Student: How does a binder grip a surface where greasy and aromatic side chains lie among lysines and glutamates? That is the problem on this PIN domain-containing protein from Petrotogaceae.

The target: MSNIVNFKNKSKKSTPIILDTNSIINNINNCKNLITTYNNVIIPFMCIEELEKLKTSPKTHYAAQKAIKFLEKFYKLNKIKFINSFPNLLPIEYQELNPDNLILSVCINYKKENPIFITSDKLLKIKAKALDINTYDINEIFIIY

The starting 90-residue minibinder: SLVTAEQIRQAGGEEYERLIAEYLAQLRRRDPEDDPEFLREFIRERAAGPEERRRAAAAFMEQVRPHYAEDGLDITSLERKAARLAATGQ

The predicted pose of the binder on its target:
């Protein structure tokens, strides 16, 4: 049984909403709904680097190409922004500079603004929650207009 | 001439936005779907023999056709490659 959350009741329009790569791949329509509803949607640049890698594998190239085209479209519309990683913000427990920790560093950068992190990666969700970052799975949310 | 991820990681301000736009455009232009090795690998992973190879090629084309249509891309070259791989394994 999935837990479905009306996301509009959880955030202001200006709340930083940080999307990871897997959210875009797994539910592009919900990502579109977030991007068209909120005005502070952030894509960690590490996610683009991951998409580039996924494009080179036959198993994932398609989903990655679709995600890249999606992001380019909304970037050109000024609906999303890309933000580089902040490795110097990572706590000692997260000192390895792997993609997951670099994505989390973006969430930490925005922590004083009460951000929301959207990921479909269960381990990354757990790590973000351990950092006291409000986190949802893209498939657990919906937006009622 | 090509923008690299390292350049973007070191950039800021207006330069960052310019490099991001060009980097996304570069990724768009590099389309591995036209690379015969991607199609061959997709089929190889899914086909043990000639009949399975034909089914894998058809499944690949079924997956890609809507995306080519959505983007307005000409799919004819890929269809010919898939048909050749289905028929010959090459």
């Amino acid at each position: 049984m999935s837990n479905i959350v009306n996301f509009k009741n959880k955030s202001k329009k200006s709340t930083p909403i940080i999307l990871d790569t897997n959210s875009i791949i797994n539910n592009i329509n919900n990502c579109k709904n977030l991007i068209t509803t909120y005005n502070n949607v952030i894509i960690p640049f590490m996610c683009i680097e991951e998409l580039e890698k996924l494009k080179t594998s036959p198993k994932t190239h398609y989903a990655a190409q679709k995600a890249i085209k999606f992001l380019e479209k909304f970037y050109k519309l000024n609906k999303i922004k890309f933000i580089n990683s902040f490795p110097n913000l990572l706590p000692i427990e997260y000192q390895e500079l792997n993609p997951d920790n670099l994505i989390l560093s973006v969430c930490i950068n925005y922590k004083k603004e009460n951000p929301i992190f959207i990921t479909s990666d269960k381990l990354l969700k757990i790590k973000a929650k351990a950092l006291d970052i409000n986190t949802y799975d893209i498939n657990e949310i919906f937006i009622i207009y | 001439s090509l923008v690299t991820a390292e350049q973007i990681r070191q950039a800021g301000g207006e330069e960052y936005e310019r490099l991001i736009a060009e980097y996304l455009a570069q990724l768009r232009r590099r389309d591995p779907e036209d690379d015969p090795e991607f199609l061959r690998e997709f089929i190889r992973e899914r086909a043990a023999g000639p009949e399975e190879r034909r089914r894998a090629a058809a499944a690949f084309m079924e997956q890609v056709r809507p995306h080519y249509a959505e983007d307005g891309l000409d799919i004819t070259s890929l269809e010919r490659k898939a048909a050749r791989l289905a028929a010959t394994g090459q």

Tutor: It has to cover the nonpolar patches while accommodating the charges around them. All structures and binding outcomes here are computed, and none is measured.

Student: Start with the binder edits A5L and I20H. Ala5 rests on target Phe45 and Glu49, and Ile20 on target Phe45, Tyr75 and Phe82. What is the effect?

Tutor: Predicted binding suffers, so the starting design stays. No reliable pose emerges. Polar histidine may suit that aromatic cluster poorly, or leucine may crowd position 5.

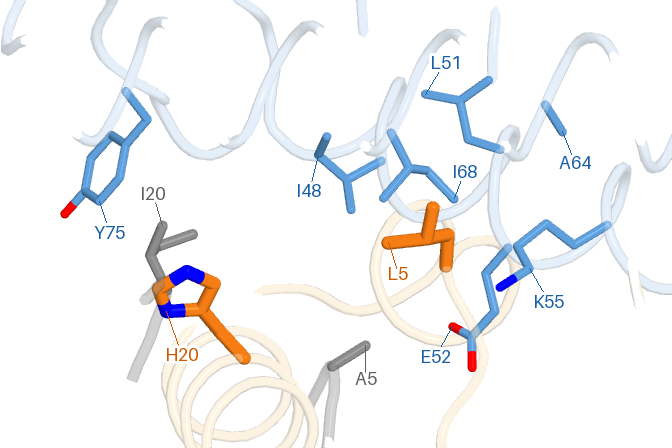
A5L and I20H laid onto the earlier pose, with old side chains gray, new ones orange and target residues, including Ile48 and Tyr75, blue. Dashes in these pictures mark polar contacts in a single prediction; the text counts only contacts that most of the models share.

Student: In A21R with A56V, Ala21 only grazes target Tyr75, and Ala56 has no lasting contact. Is this a downgrade?

Tutor: No, a predicted upgrade, and it becomes the best design so far. Arg21 lies against Tyr75, probably using its long aliphatic stem, while Val56 still has no steady partner. Binder Asp31 and Glu33 gain salt bridges to target Lys69, though some packing on target Pro58 goes. Neither edit can claim sole credit.

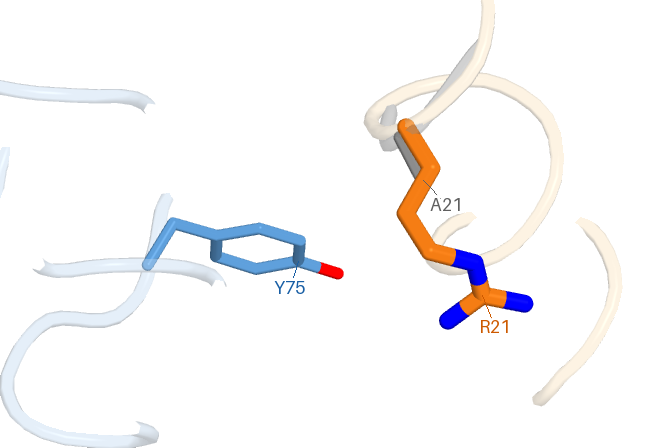
A21R beside target Tyr75.

Student: Take Y16I, R29M and F60L. Tyr16 packs and hydrogen-bonds with target Phe82 and Asn84, Arg29 makes a backbone hydrogen bond with target Lys55, and Phe60 touches target Pro58 and His61. Is binding lost?

Tutor: Yes, predicted binding declines sharply, and the placement is uncertain. Losing two rings and a hydroxyl plausibly costs both packing and hydrogen bonds.

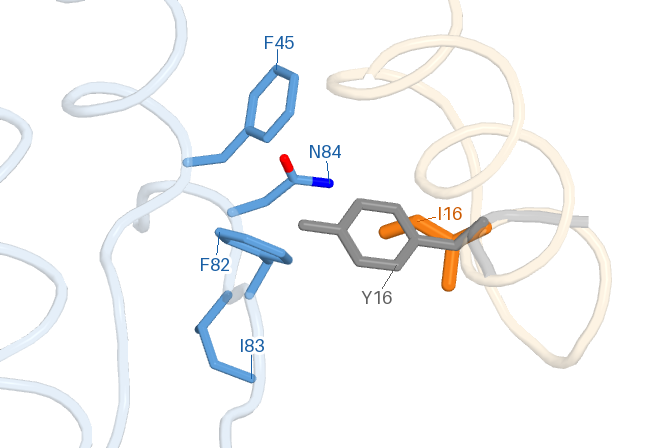
Y16I near target Phe45, Phe82 and Asn84.

Student: R21W replaces the arginine lying on target Tyr75. Where does it stand?

Tutor: Ahead in the predictions, so it is carried forward. Trp21 covers both Tyr75 and target Lys76, and its broad indole probably suits a ring and a lysine stem together. Among shifts elsewhere, binder Val56 and Ala59 reach target Pro58.

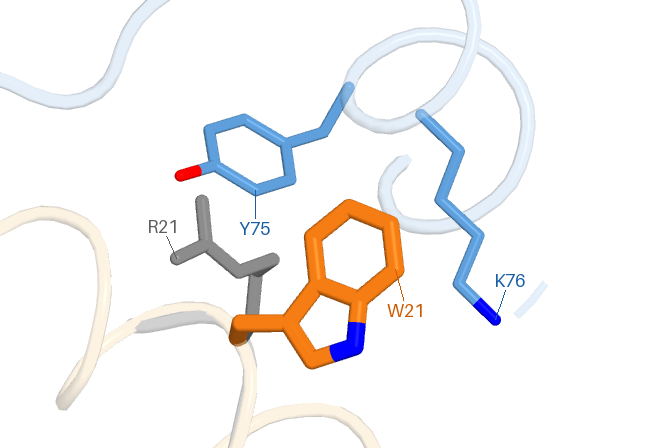
R21W with target Tyr75 and Lys76.

Student: What do E17N, F38Y and F42S do? Glu17 hydrogen-bonds to target Tyr75, Phe38 touches target His61, and Phe42 touches target Pro58 and His61.

Tutor: They are very unfavourable for modelled binding, leaving no dependable pose. Serine may strip nonpolar cover from Pro58, but the three edits cannot be separated.

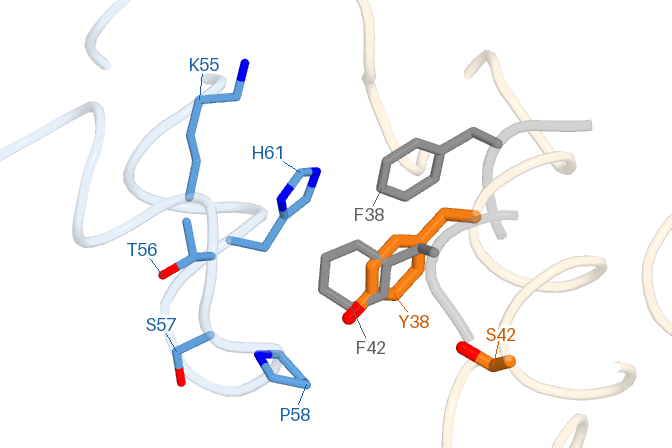
F38Y and F42S near target Pro58 and His61.

Student: Consider R9K and E33R. Arg9 packs on target Phe45, pairs with Glu49 and makes a backbone hydrogen bond with Asn84. Glu33 contacts target Tyr62 and pairs with Lys69. A step down?

Tutor: Yes, a large predicted one. Lys9 keeps those contacts, but Arg33 puts a positive charge beside Lys69 where a salt bridge had been. Repulsion is the likely cost.

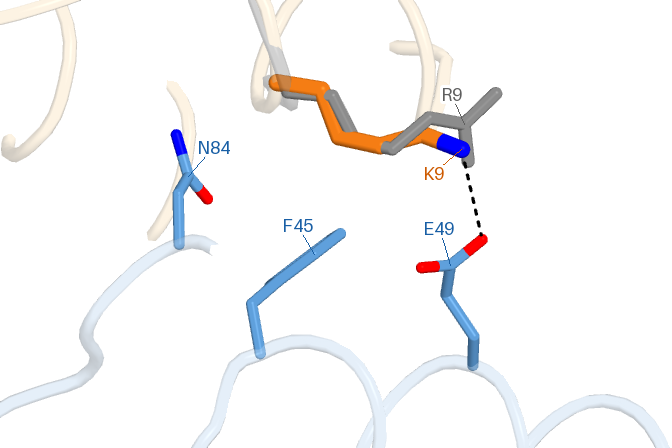
R9K with target Phe45, Glu49 and Asn84.

Student: With F42Y and V56I, both original residues lean on target Pro58, and Phe42 also on His61. Is binding preserved?

Tutor: No, it is expected to fall steeply, and the complex is poorly defined. Each edit adds bulk, so perhaps the fit around Pro58 is tight.

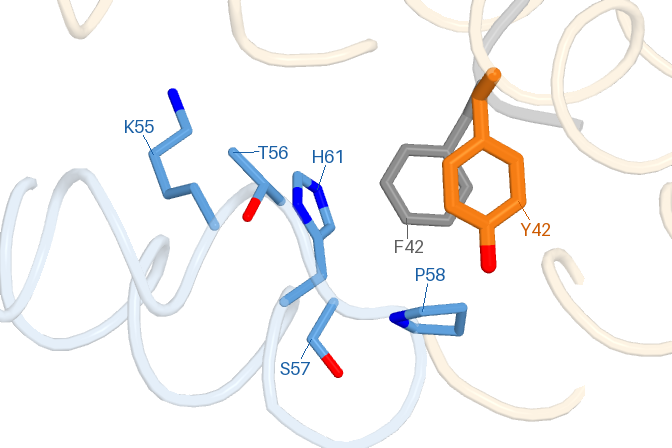
F42Y near target Thr56, Pro58 and His61.

Student: E17D and I20V shorten the hydrogen-bond partner of target Tyr75 and the residue amid the target's aromatic cluster. How do they compare with the best design so far?

Tutor: Far behind, by prediction, with no trustworthy pose. Each loses one carbon, which might leave Tyr75 out of reach or the cluster underfilled.

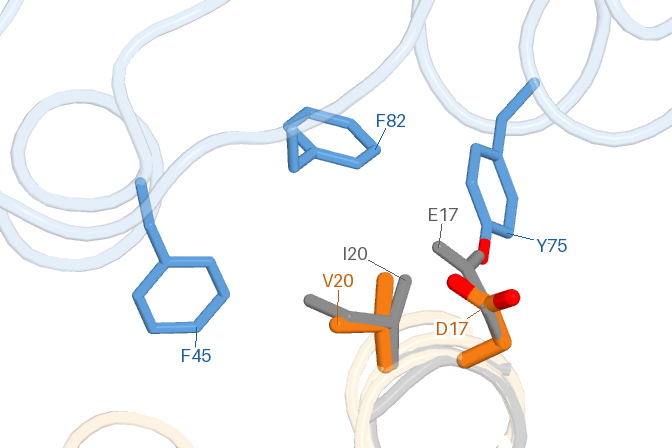
E17D and I20V near target Phe45, Tyr75 and Phe82.

Student: Now pair I20V, in that same cluster, with D71F, where Asp71 forms a salt bridge to target Lys66. What happens?

Tutor: Computed binding suffers badly, with no settled pose. Valine is again suspect, but phenylalanine cannot form that salt bridge, which could also matter.

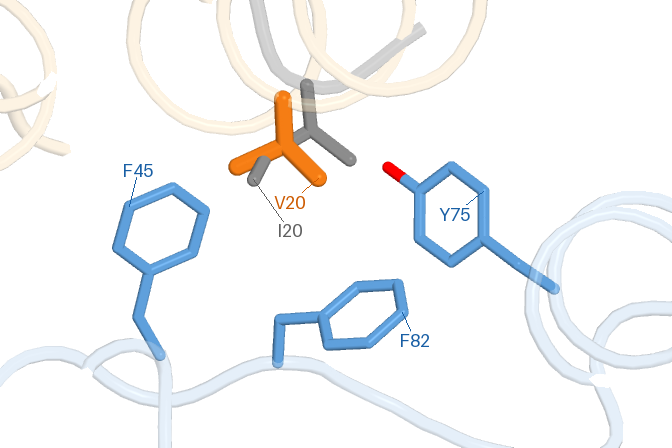
I20V among target Phe45, Tyr75 and Phe82.

Student: For F38T and Q63K, Phe38 touches target His61, while Gln63 packs on target Lys59, Thr60 and Tyr62 and hydrogen-bonds to Tyr62's backbone. Is that a downgrade?

Tutor: Yes, a severe one in the predictions, with the pose unresolved. Threonine offers less surface, and lysine may be unwelcome near Lys59.

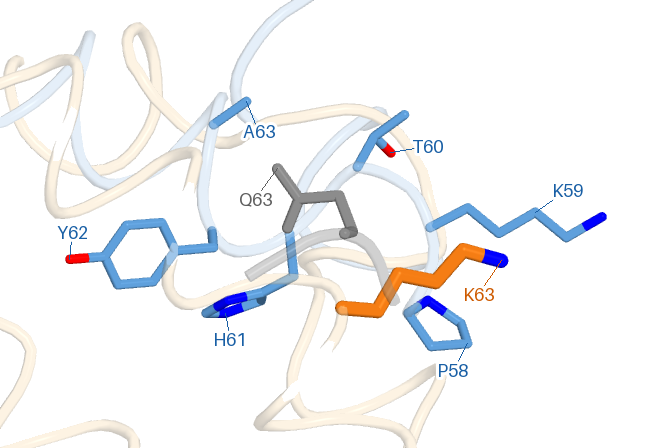
Q63K laid onto the earlier pose, near target Lys59, Thr60 and Tyr62.

Student: Try R9K, R30E and E33R. Arg9 and Glu33 pair with target Glu49 and Lys69 respectively, and Arg30, in a loop, has no regular partner. Is binding lost?

Tutor: No, a gain is predicted, and all three edits are kept. Glu30 forms a salt bridge with target Lys55 and a backbone hydrogen bond with His61. Lys9 holds Glu49, Arg33 merely brushes target Tyr62, and binder Asp34 joins Asp31 at Lys69. The other two edits fared badly without R30E, so it makes the difference here, perhaps by anchoring the loop.

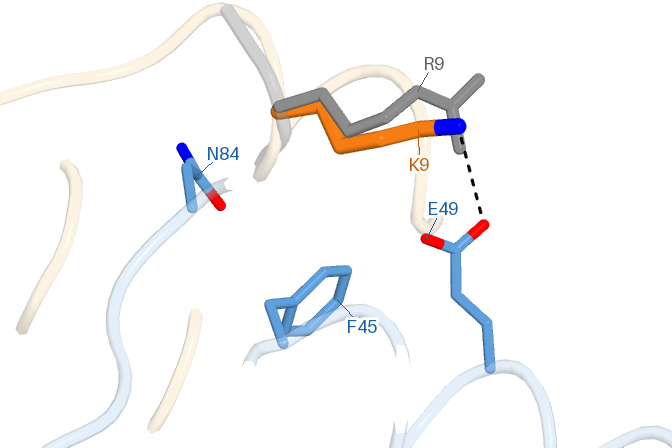
R9K beside target Phe45, Glu49 and Asn84.

Student: Where do Q10A and W21R leave us? Gln10 makes no stable target contact, and Trp21 covers target Tyr75 and Lys76.

Tutor: Far behind in modelled binding. Ala10 has no steady partner either, and Arg21 keeps Tyr75 but loses Lys76, which points toward position 21.

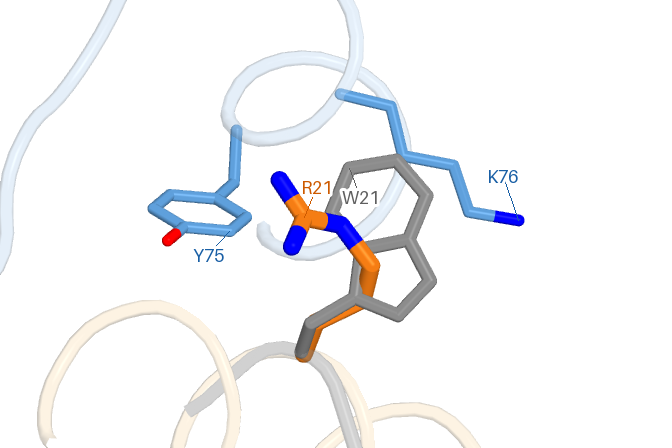
W21R with target Tyr75 and Lys76.

Student: What is the effect of D31E and V56S? Asp31 touches target Gln65 and pairs with Lys69, and Val56 packs on target Pro58.

Tutor: Strongly unfavourable, the predictions say, and no convincing pose forms. Glutamate keeps the charge but may overreach, while serine offers proline little nonpolar surface.

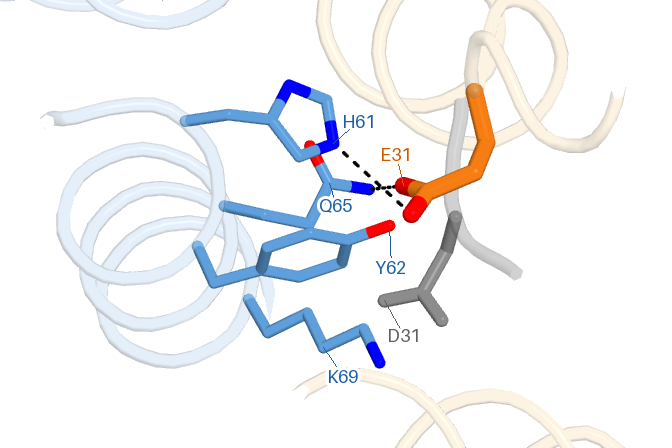
D31E near target Gln65 and Lys69.

Student: Y16Q and F42Y alter the ring bound to target Phe82 and Asn84 and the ring on target Thr56, Pro58 and His61. Should that count as a downgrade?

Tutor: Yes, a large computed drop, without a reliable placement. Glutamine can hydrogen-bond but, like isoleucine earlier, lacks a ring. Tyr42 is also a repeat suspect.

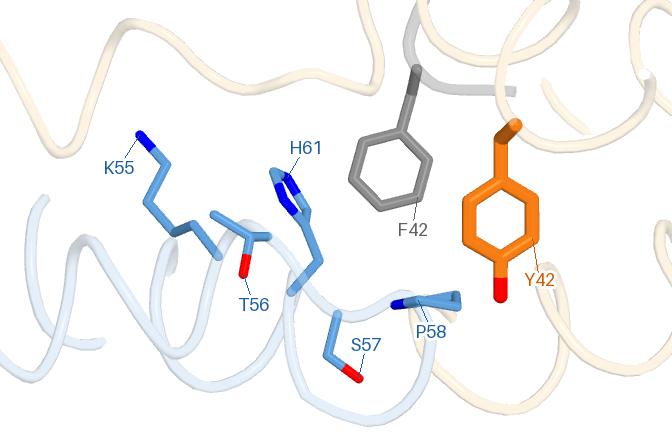
F42Y laid onto the earlier pose, near target Thr56, Pro58 and His61.

Student: Take A5V, K9R and E17K. Ala5 and Lys9 pack on target Phe45 and Glu49, Lys9 also pairs with Glu49, and Glu17 hydrogen-bonds to target Tyr75. Does binding decline?

Tutor: Yes, it is predicted to decline greatly. Val5 keeps its contacts, Arg9 keeps only the salt bridge, and Lys17 only the backbone hydrogen bond. Arginine served at position 9 earlier, so I suspect the charge reversal at 17, though nothing isolates it.

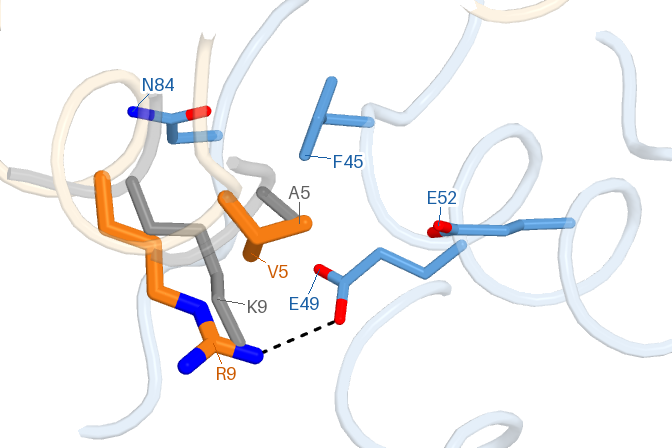
A5V and K9R near target Phe45 and Glu49.

Student: How do R28Y and R46E place? Arg28 pairs with target Glu72, makes a backbone hydrogen bond with Gln65 and sits near Lys69. Arg46 packs on target Thr56 and hydrogen-bonds to its backbone.

Tutor: Far behind in the predictions, with no firm pose. Tyrosine cannot form the salt bridge, and glutamate cannot donate arginine's hydrogen bond. Either loss might be responsible.

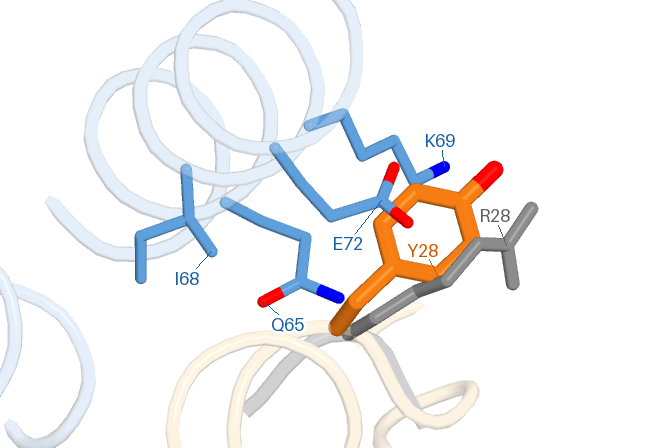
R28Y near target Gln65, Lys69 and Glu72.

Student: What does W21R do alone, replacing the tryptophan across target Tyr75 and Lys76?

Tutor: Predicted binding suffers greatly. Arg21 touches only Tyr75, and binder Phe42 loses target Thr56. This edit suffices for a large drop without Q10A, supporting the idea that the indole's wider coverage matters.

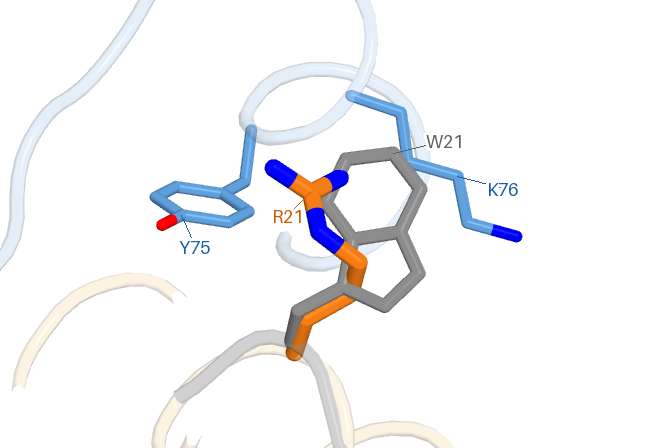
W21R beside target Tyr75 and Lys76.

Student: Which design comes out best overall?

Tutor: The one carrying R9K, A21W, R30E, E33R and A56V. It is predicted to bind far better than the start, with a confidently modelled interface.

Its sequence: SLVTAEQIKQAGGEEYERLIWEYLAQLRREDPRDDPEFLREFIRERAAGPEERRRVAAAFMEQVRPHYAEDGLDITSLERKAARLAATGQ

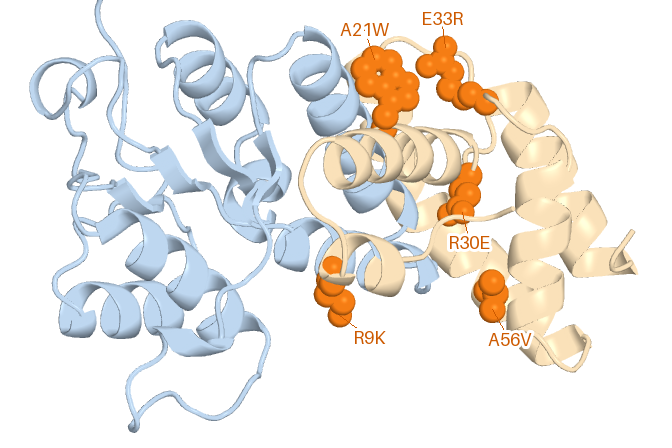
The final complex, with the target pale blue, the binder pale orange and side chains that differ from the start as orange spheres.

Student: So what does this target want from a binder?

Tutor: The predictions favor two packed patches supported by matched charges. Around target Phe45, Tyr75 and Phe82, they favor the binder's nonpolar Ile20, the ring and hydroxyl of Tyr16, Glu17's hydrogen bond and, most clearly, a broad tryptophan at 21. Around target Pro58 and His61, they favor the binder's phenylalanines at 38, 42 and 60 and a compact valine at 56.

They also favor binder acids facing target lysines: Glu30 at Lys55, Asp31 and Asp34 at Lys69, and Asp71 at Lys66. Basic residues at binder positions 9 and 28 answer target Glu49 and Glu72.

Avoid shrinking the packed side chains or making them polar, and be wary of uncompensated positive charge beside the target's lysines. Most of these warnings come from combined edits, so the evidence is firmest for Trp21 and Glu30.